# Designing a minibinder against Cas2

The binder covers a β-sheet face and adjoining loops of the CRISPR-associated endoribonuclease Cas2 from Desulfovibrionaceae. This surface has a hydrophobic centre and a polar rim, which the 85-residue minibinder meets mainly through helices 3 and 4. All structures and binding outcomes here are computed, not measured.

Target sequence: MRQTYLIVYDIRDPVRLRRLAKIAEDYGLRMQKSVFQAELEDAELWQMKRRMLGIIDPEEDGIKIFRLCEACEAKRTGAGIGKPELPDRAWHVF

Starting design: QSLRERLEEALEANANDPDKAIEAFVEVLEGSDAASAAMKSFLKSALSQVSKFKDSMSINDFKELLLALFDVAARKYGSEEFRSQ

Predicted structure:
Amino acid sequence: MRQTYLIVYDIRDPVRLRRLAKIAEDYGLRMQKSVFQAELEDAELWQMKRRMLGIIDPEEDGIKIFRLCEACEAKRTGAGIGKPELPDRAWHVF
Amino acid sequence: QSLRERLEEALEANANDPDKAIEAFVEVLEGSDAASAAMKSFLKSALSQVSKFKDSMSINDFKELLLALFDVAARKYGSEEFRSQ
């Protein structure tokens, strides 16, 4: 199933920043400095994550990936006790 | 209290209303002498582009997105005083 994601990254080193941006461009479109939007299937998302993790320095860098939901329950009502507080939890490396 | 902490508090105070959260975030940002004009410009531009997604993610994820955008802005445009890492 193909999903839409926002990718926000905070990379300290200019060389790593450029390399990360080139990876992001393989998967999606830039919206702003360090912000990309991508439409991905699960395998593509995993591949992108692995490539990005191979670049970043976990002591200095961060990546957050947010899943957008066109028909998510929060978009409709956010209803009830079954409210999905973590179903599409943002993926972080900090 | 740092600017980031004030922004977090503003978002928490409006935890159930993304439109009010955006308004509070902008108000705190604009009222701060600690944020440079470049930081404010970047954040307002980024908020304009992502505000349309406020109904496409949980409010908690949206708050995290706004703080992530702040962290990017602080690194790229903040003074040495904001760069604690």
């Amino acid at each position: 199933m193909r999903q839409t994601y926002l990718i926000v990254y905070d990379i300290r080193d200019p060389v790593r920043l450029r390399r990360l941006a080139k990876i992001a461009e393989d998967y999606g479109l830039r919206m702003q400095k360090s912000v990309f939007q991508a439409e991905l299937e699960d395998a593509e998302l995993w591949q992108m994550k692995r490539r990005m993790l191979g670049i970043i320095d976990p002591e200095e860098d961060g990546i957050k990936i947010f899943r957008l939901c066109e028909a998510c329950e929060a978009k409709r009502t956010g209803a009830g006790i079954g409210k999905p507080e973590l179903p599409d939890r943002a993926w972080h490396v900090f | 209290q740092s600017l980031r902490e004030r922004l977090e508090e503003a978002l928490e105070a409006n935890a159930n209303d993304p439109d009010k959260a955006i308004e509070a975030f902008v108000e705190v940002l604009e009222g701060s002498d600690a944020a440079s004009a470049a930081m404010k410009s970047f954040l307002k531009s980024a908020l304009s582009q992502v505000s349309k997604f406020k109904d496409s993610m949980s409010i908690n994820d949206f708050k995290e997105l706004l703080l992530a955008l702040f962290d990017v802005a602080a690194r790229k445009y903040g003074s040495e005083e904001f760069r604690s890492q």

Each design is compared with its parent, the best design so far. Residues belong to the binder unless marked as the target's.

## 1. Phe42 to Ile, Leu65 to Phe, Leu69 to Arg

The predicted outcome, relative to the parent, is a large loss. No reliable pose emerges. In the parent, Phe42 meets target Gln32, Leu65 rests on target Leu6 and Phe66, and Leu69 grazes target Val8 and Val35. Added bulk and charge probably suit this hydrophobic centre poorly.

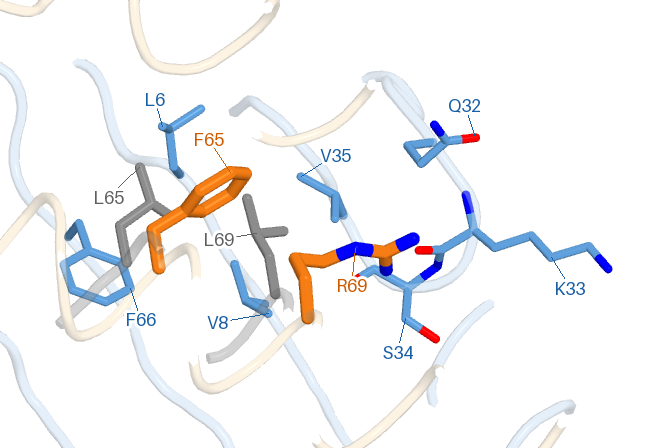
Leu65 to Phe and Leu69 to Arg on the parent's pose (old side chains gray, new orange), with target Leu6, Val8 and Phe66 in blue. Each close-up shows one of several predicted models, with close polar atoms joined by dashes; the text counts only contacts that most of the models share.

## 2. Glu64 to Lys, Asp71 to His, Arg83 to Gln

These replacements are a major setback for predicted binding, leaving the pose uncertain. The parent's Glu64 lies against target Phe66, Asp71 skims target Asp10, and Arg83 makes no lasting contact. Reversing the charge at 64 is one possible cause.

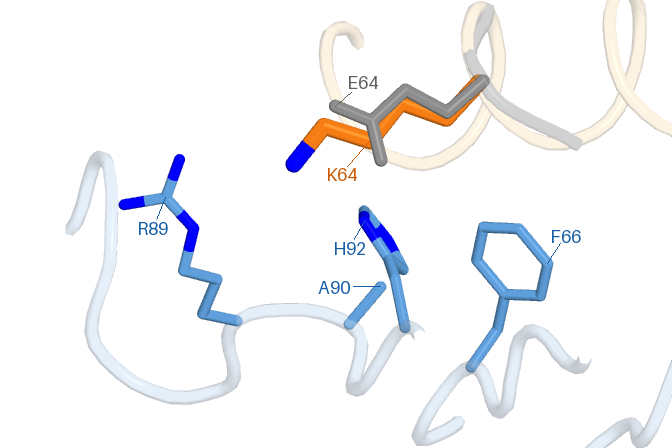
Glu64 to Lys on the parent's pose, beside target Phe66 and Arg89.

## 3. Phe42 to Gln, Val72 to Met, Arg75 to Tyr

This mutant looks like a step backward in the prediction. Gln42 scarcely reaches target Gln32, Met72 trades target Ser34 for Val8, and Tyr75 forfeits the salt bridge to target Asp10. The binder shifts, and Ser45 and Gln49 lose their hydrogen bonds, which may outweigh new packing elsewhere.

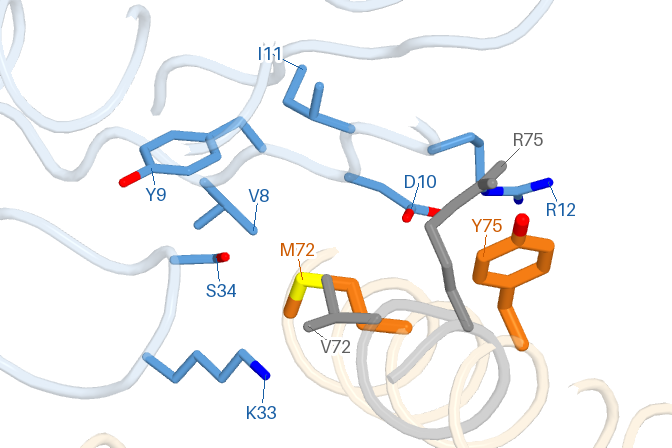
Val72 to Met and Arg75 to Tyr, with target Val8, Asp10 and Arg12.

## 4. Phe42 to Leu, Phe53 to Ser, Ala68 to Ser

The variant is modelled as a badly compromised binder and cannot be placed reliably. The parent's Phe53 covers target Leu6, Met31 and Leu68, while Ala68 sits on target Val8. Small, polar serines likely serve these hydrophobic surfaces poorly.

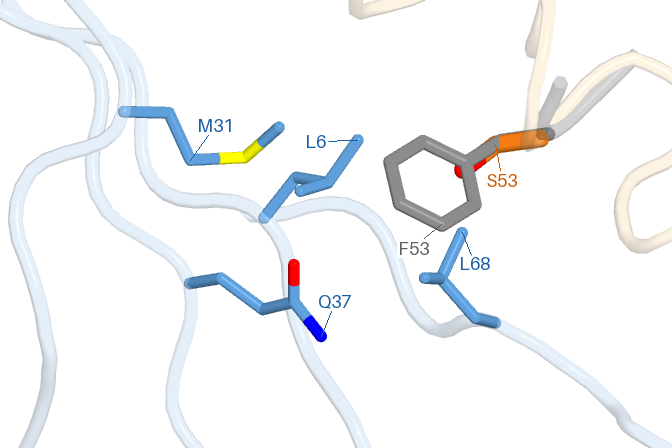
Phe53 to Ser on the parent's pose, facing target Leu6, Met31 and Leu68.

## 5. Ala38 to Lys, Ser56 to Gln, Val72 to Ala

Against the parent, the computed result is a large loss, with no dependable pose. Originally Ser56 meets target Leu68 and Cys69, Val72 meets target Asp10 and Ser34, and Ala38 has no steady partner. These contacts do not explain the loss.

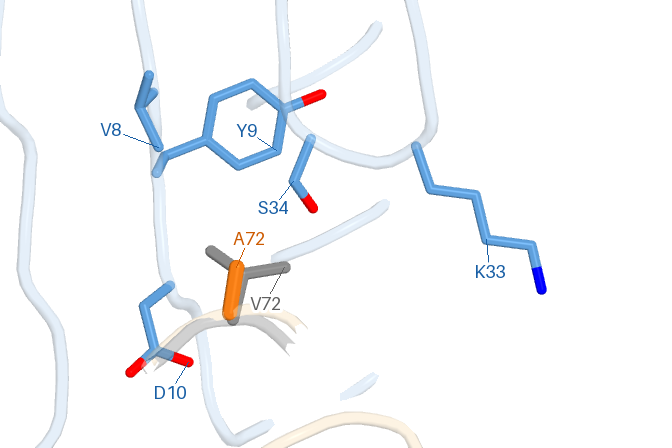
Val72 to Ala on the parent's pose, near target Asp10 and Ser34.

## 6. Phe42 to Trp, Ser56 to Gln, Ile59 to Val

Together, these replacements improve predicted binding. Trp42 keeps the packing on target Gln32 and adds a backbone hydrogen bond to it. Gln56 preserves serine's contacts, and position 59 stays off the interface. The new bond may help, although Tyr77 loses its hydrogen bond to target Lys33. This design becomes the parent.

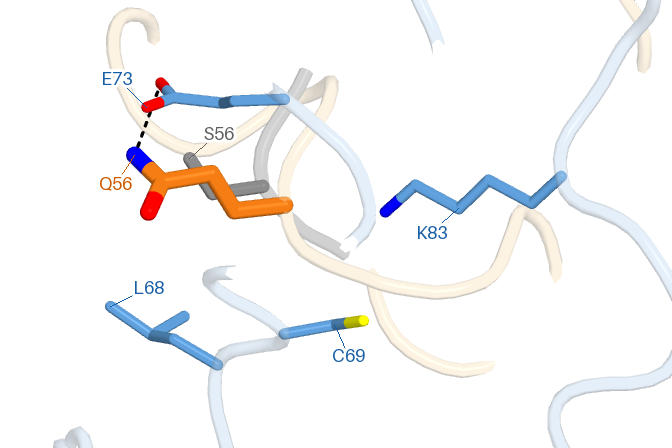
Ser56 to Gln, beside target Leu68 and Cys69.

## 7. Val72 to Ala, Lys76 to Leu, Gln85 to Asn

As modelled, this mutant looks like an improvement. Leu76 gives up a hydrogen bond to target Ser34 but still lies against target Lys33, plausibly relieving repulsion between two lysines. Ala72 only brushes target Asp10, and position 85 remains clear. Trp42, Leu65 and Ala68 gain hydrophobic contacts. All three replacements carry forward.

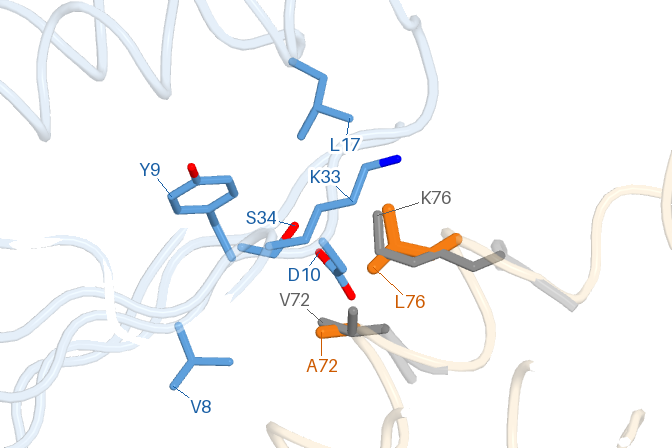
Val72 to Ala and Lys76 to Leu, with target Asp10, Lys33 and Ser34.

## 8. Trp42 to Tyr, Glu64 to Lys, Arg75 to Tyr

The variant is predicted to be a much poorer binder, and its placement is unresolved. The changes probably disturb several parent contacts: Trp42 with target Gln32 and Val35, Glu64 with target Phe66 and Phe94, and Arg75 with target Asp10 through Arg12.

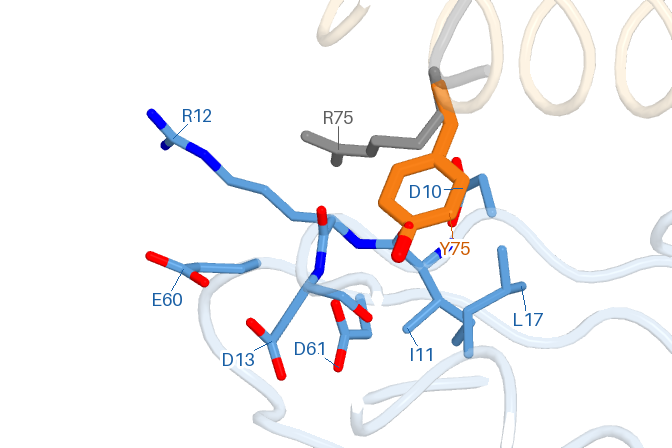
Arg75 to Tyr on the parent's pose, near target Asp10, Arg12 and Glu60.

## 9. Lys40 to Arg, Trp42 to Phe, Gln56 to Asn, Ala72 to Val

The predicted outcome is a wash, so the parent stays. Asn56 adds a hydrogen bond to the backbone of target Cys69, and Val72 rests on target Asp10 and Ser34. Phe42 loses target Val35 and Ala68 loses target Phe66, so gains and losses may cancel.

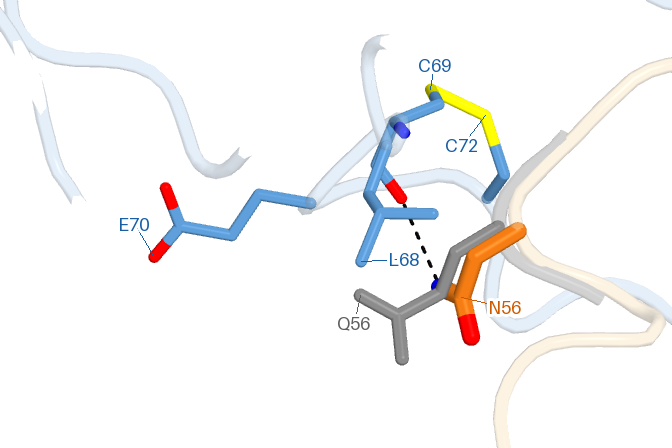
Gln56 to Asn, with the parent overlaid on the new pose, beside target Leu68 and Cys69.

## 10. Ser45 to Thr, Asn60 to Glu, Lys63 to Ile

These replacements are neutral for computed binding and are not kept. Thr45 packs against target Gln32 where serine made a hydrogen bond, perhaps an even trade, and the pose moves. Positions 60 and 63 have no steady target contact before or after.

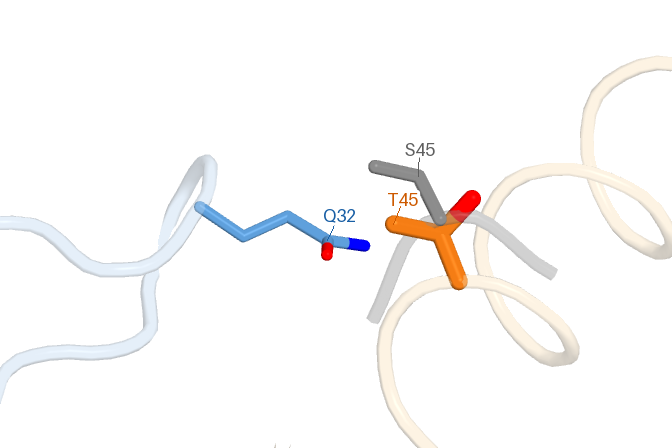
Ser45 to Thr, next to target Gln32.

## 11. Trp42 to Asn, Gln56 to Ile, Arg75 to Trp

In the prediction, this mutant looks like a long step backward. Asn42 loses target Val35, and Ile56 loses the backbone pairing with target Cys69. Trp75 hydrogen-bonds to the backbone of target Ile11 instead of Glu60. Loosening both helix 3 and the following loop may account for the drop.

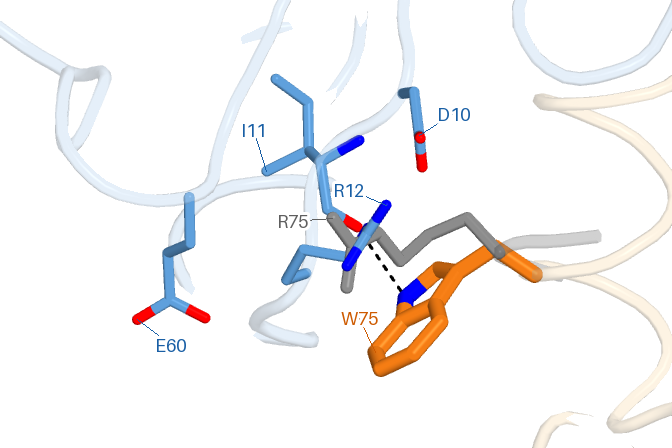
Arg75 to Trp, with target Ile11, Arg12 and Glu60.

## 12. Phe53 to Met, Asp55 to Glu, Leu69 to Arg, Ala72 to Glu

The variant is modelled as a severely weakened binder without a credible pose. Met53 removes the ring that covers target Leu6 and Leu68. Leu69 and Ala72 lie by target Val8 in the parent, where burying charges is probably costly, and Glu72 could also repel target Asp10.

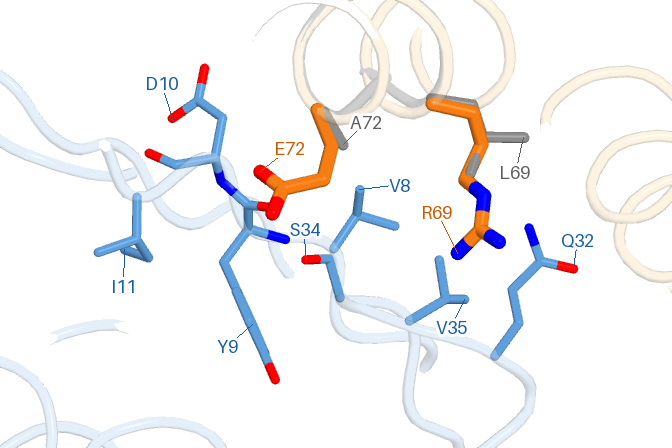
Leu69 to Arg and Ala72 to Glu on the parent's pose, near target Val8 and Asp10.

## 13. Phe53 to Ser, Asp61 to Glu, Leu69 to His, Asp71 to Asn

Relative to the parent, the predicted result is a heavy loss, with no settled pose. Ser53 and His69 put polar groups where hydrophobic ones meet target Leu6, Leu68 and Val8. That likely outweighs any relief from removing Asp71's charge beside target Asp10.

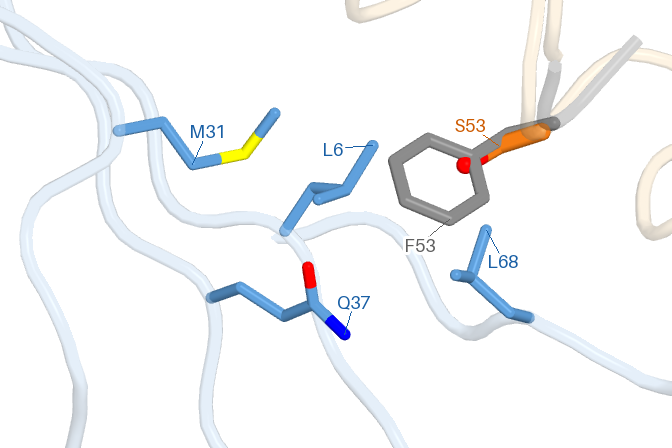
Phe53 to Ser on the parent's pose, with target Leu6, Gln37 and Leu68.

## 14. Leu65 to Tyr, Ala68 to Phe, Leu76 to Tyr

These replacements are a severe setback for predicted binding. Tyr65 and Phe68 touch more target residues than their predecessors, and Tyr76 stays on target Lys33. However, the binder shifts, separating Glu64 from target Phe66 and Leu69 from target Val8. The rings may prevent helix 4 from seating closely.

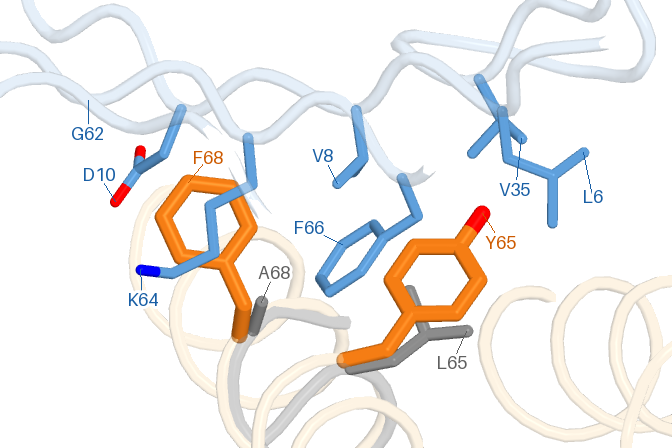
Ala68 to Phe and Leu65 to Tyr, with the parent overlaid on the new pose, by target Leu6, Val8 and Phe66.

## 15. Leu65 to Phe, Ala68 to Val, Leu76 to Met

As computed, this mutant looks like a big step backward. Phe65 adds contact with target Val8 and Met76 keeps target Lys33, but Val68 loses target Phe66 and the pose changes. Even purely hydrophobic bulk seems to fit poorly here.

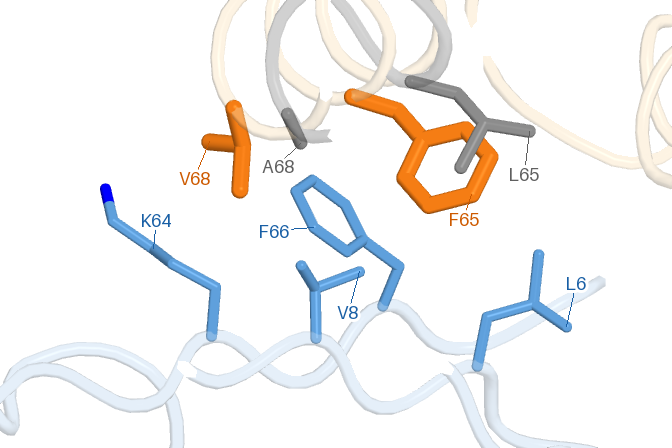
Ala68 to Val and Leu65 to Phe, with target Leu6, Val8, Lys64 and Phe66.

## 16. Ser41 to Glu, Arg75 to Ala, Glu80 to Arg, Arg83 to Tyr

The variant is predicted to be an improved binder and becomes the parent. Ala75 keeps contact with target Asp10 while shedding a hydrogen bond to target Glu60 and a positive charge beside target Arg12. Less repulsion could help, but Arg80 now approaches that same arginine, so the explanation is incomplete. Tyr83 grazes it too, and Glu41 makes no steady contact.

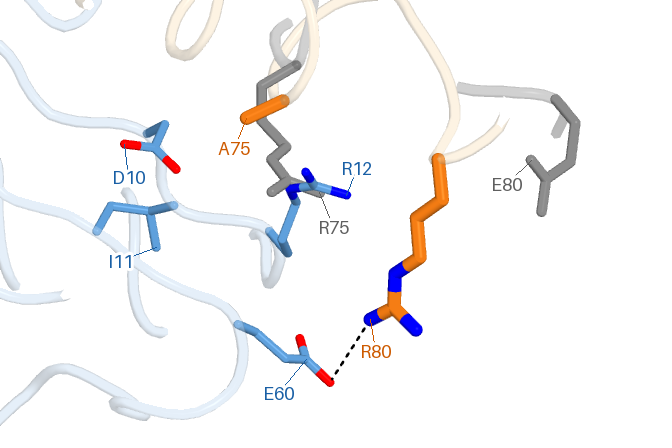
Arg75 to Ala and Glu80 to Arg, near target Asp10, Arg12 and Glu60.

## 17. Gln49 to His, Ser58 to Asp, Ala68 to Val

The computed outcome against the parent is a large loss. His49 lacks glutamine's hydrogen bonds to target Met31 and Gln32, Asp58 loses packing on target Lys75 and Arg76, and Val68 loses target Phe66. The binder shifts, and a new salt bridge from Glu64 to target Lys64 apparently cannot compensate.

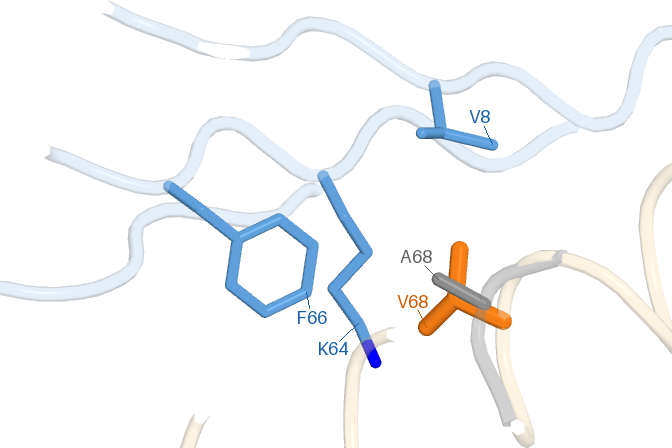
Ala68 to Val, facing target Val8, Lys64 and Phe66.

## What this target wants

Design 16 is the best overall, with predicted binding far better than the start's. It combines the replacements from designs 6, 7 and 16.

Final design: QSLRERLEEALEANANDPDKAIEAFVEVLEGSDAASAAMKEWLKSALSQVSKFKDQMSVNDFKELLLALFDAAAALYGSREFYSN

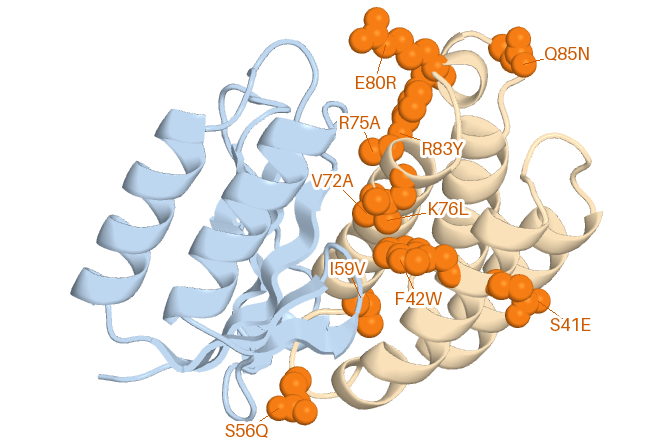
The final complex, with the target pale blue, the binder pale orange and side chains changed from the start as orange spheres.

Replacements always come in groups, so preferences at single positions are inferences. At the centre, the predictions favor a close hydrophobic fit over target Leu6, Val8, Met31, Phe66 and Leu68: aromatic Phe53, leucines at 65 and 69, and a small Ala68. Alongside, Glu64 lies against target Phe66 and Phe94.

At the rim, they favor a large aromatic at 42 and hydrogen-bonding Gln49 around target Gln32, with Ser or Thr at 45. Position 56 needs to keep its backbone pairing with target Cys69, as Ser, Gln and Asn can. Uncharged Ala75 and Leu76 suit the region near target Arg12 and Lys33, and 72 accepts Ala or Val.

The predictions argue against extra bulk at 65 or 68, polar or charged groups at 53, 68 or 69, lysine at 64, and aromatic rings at 75.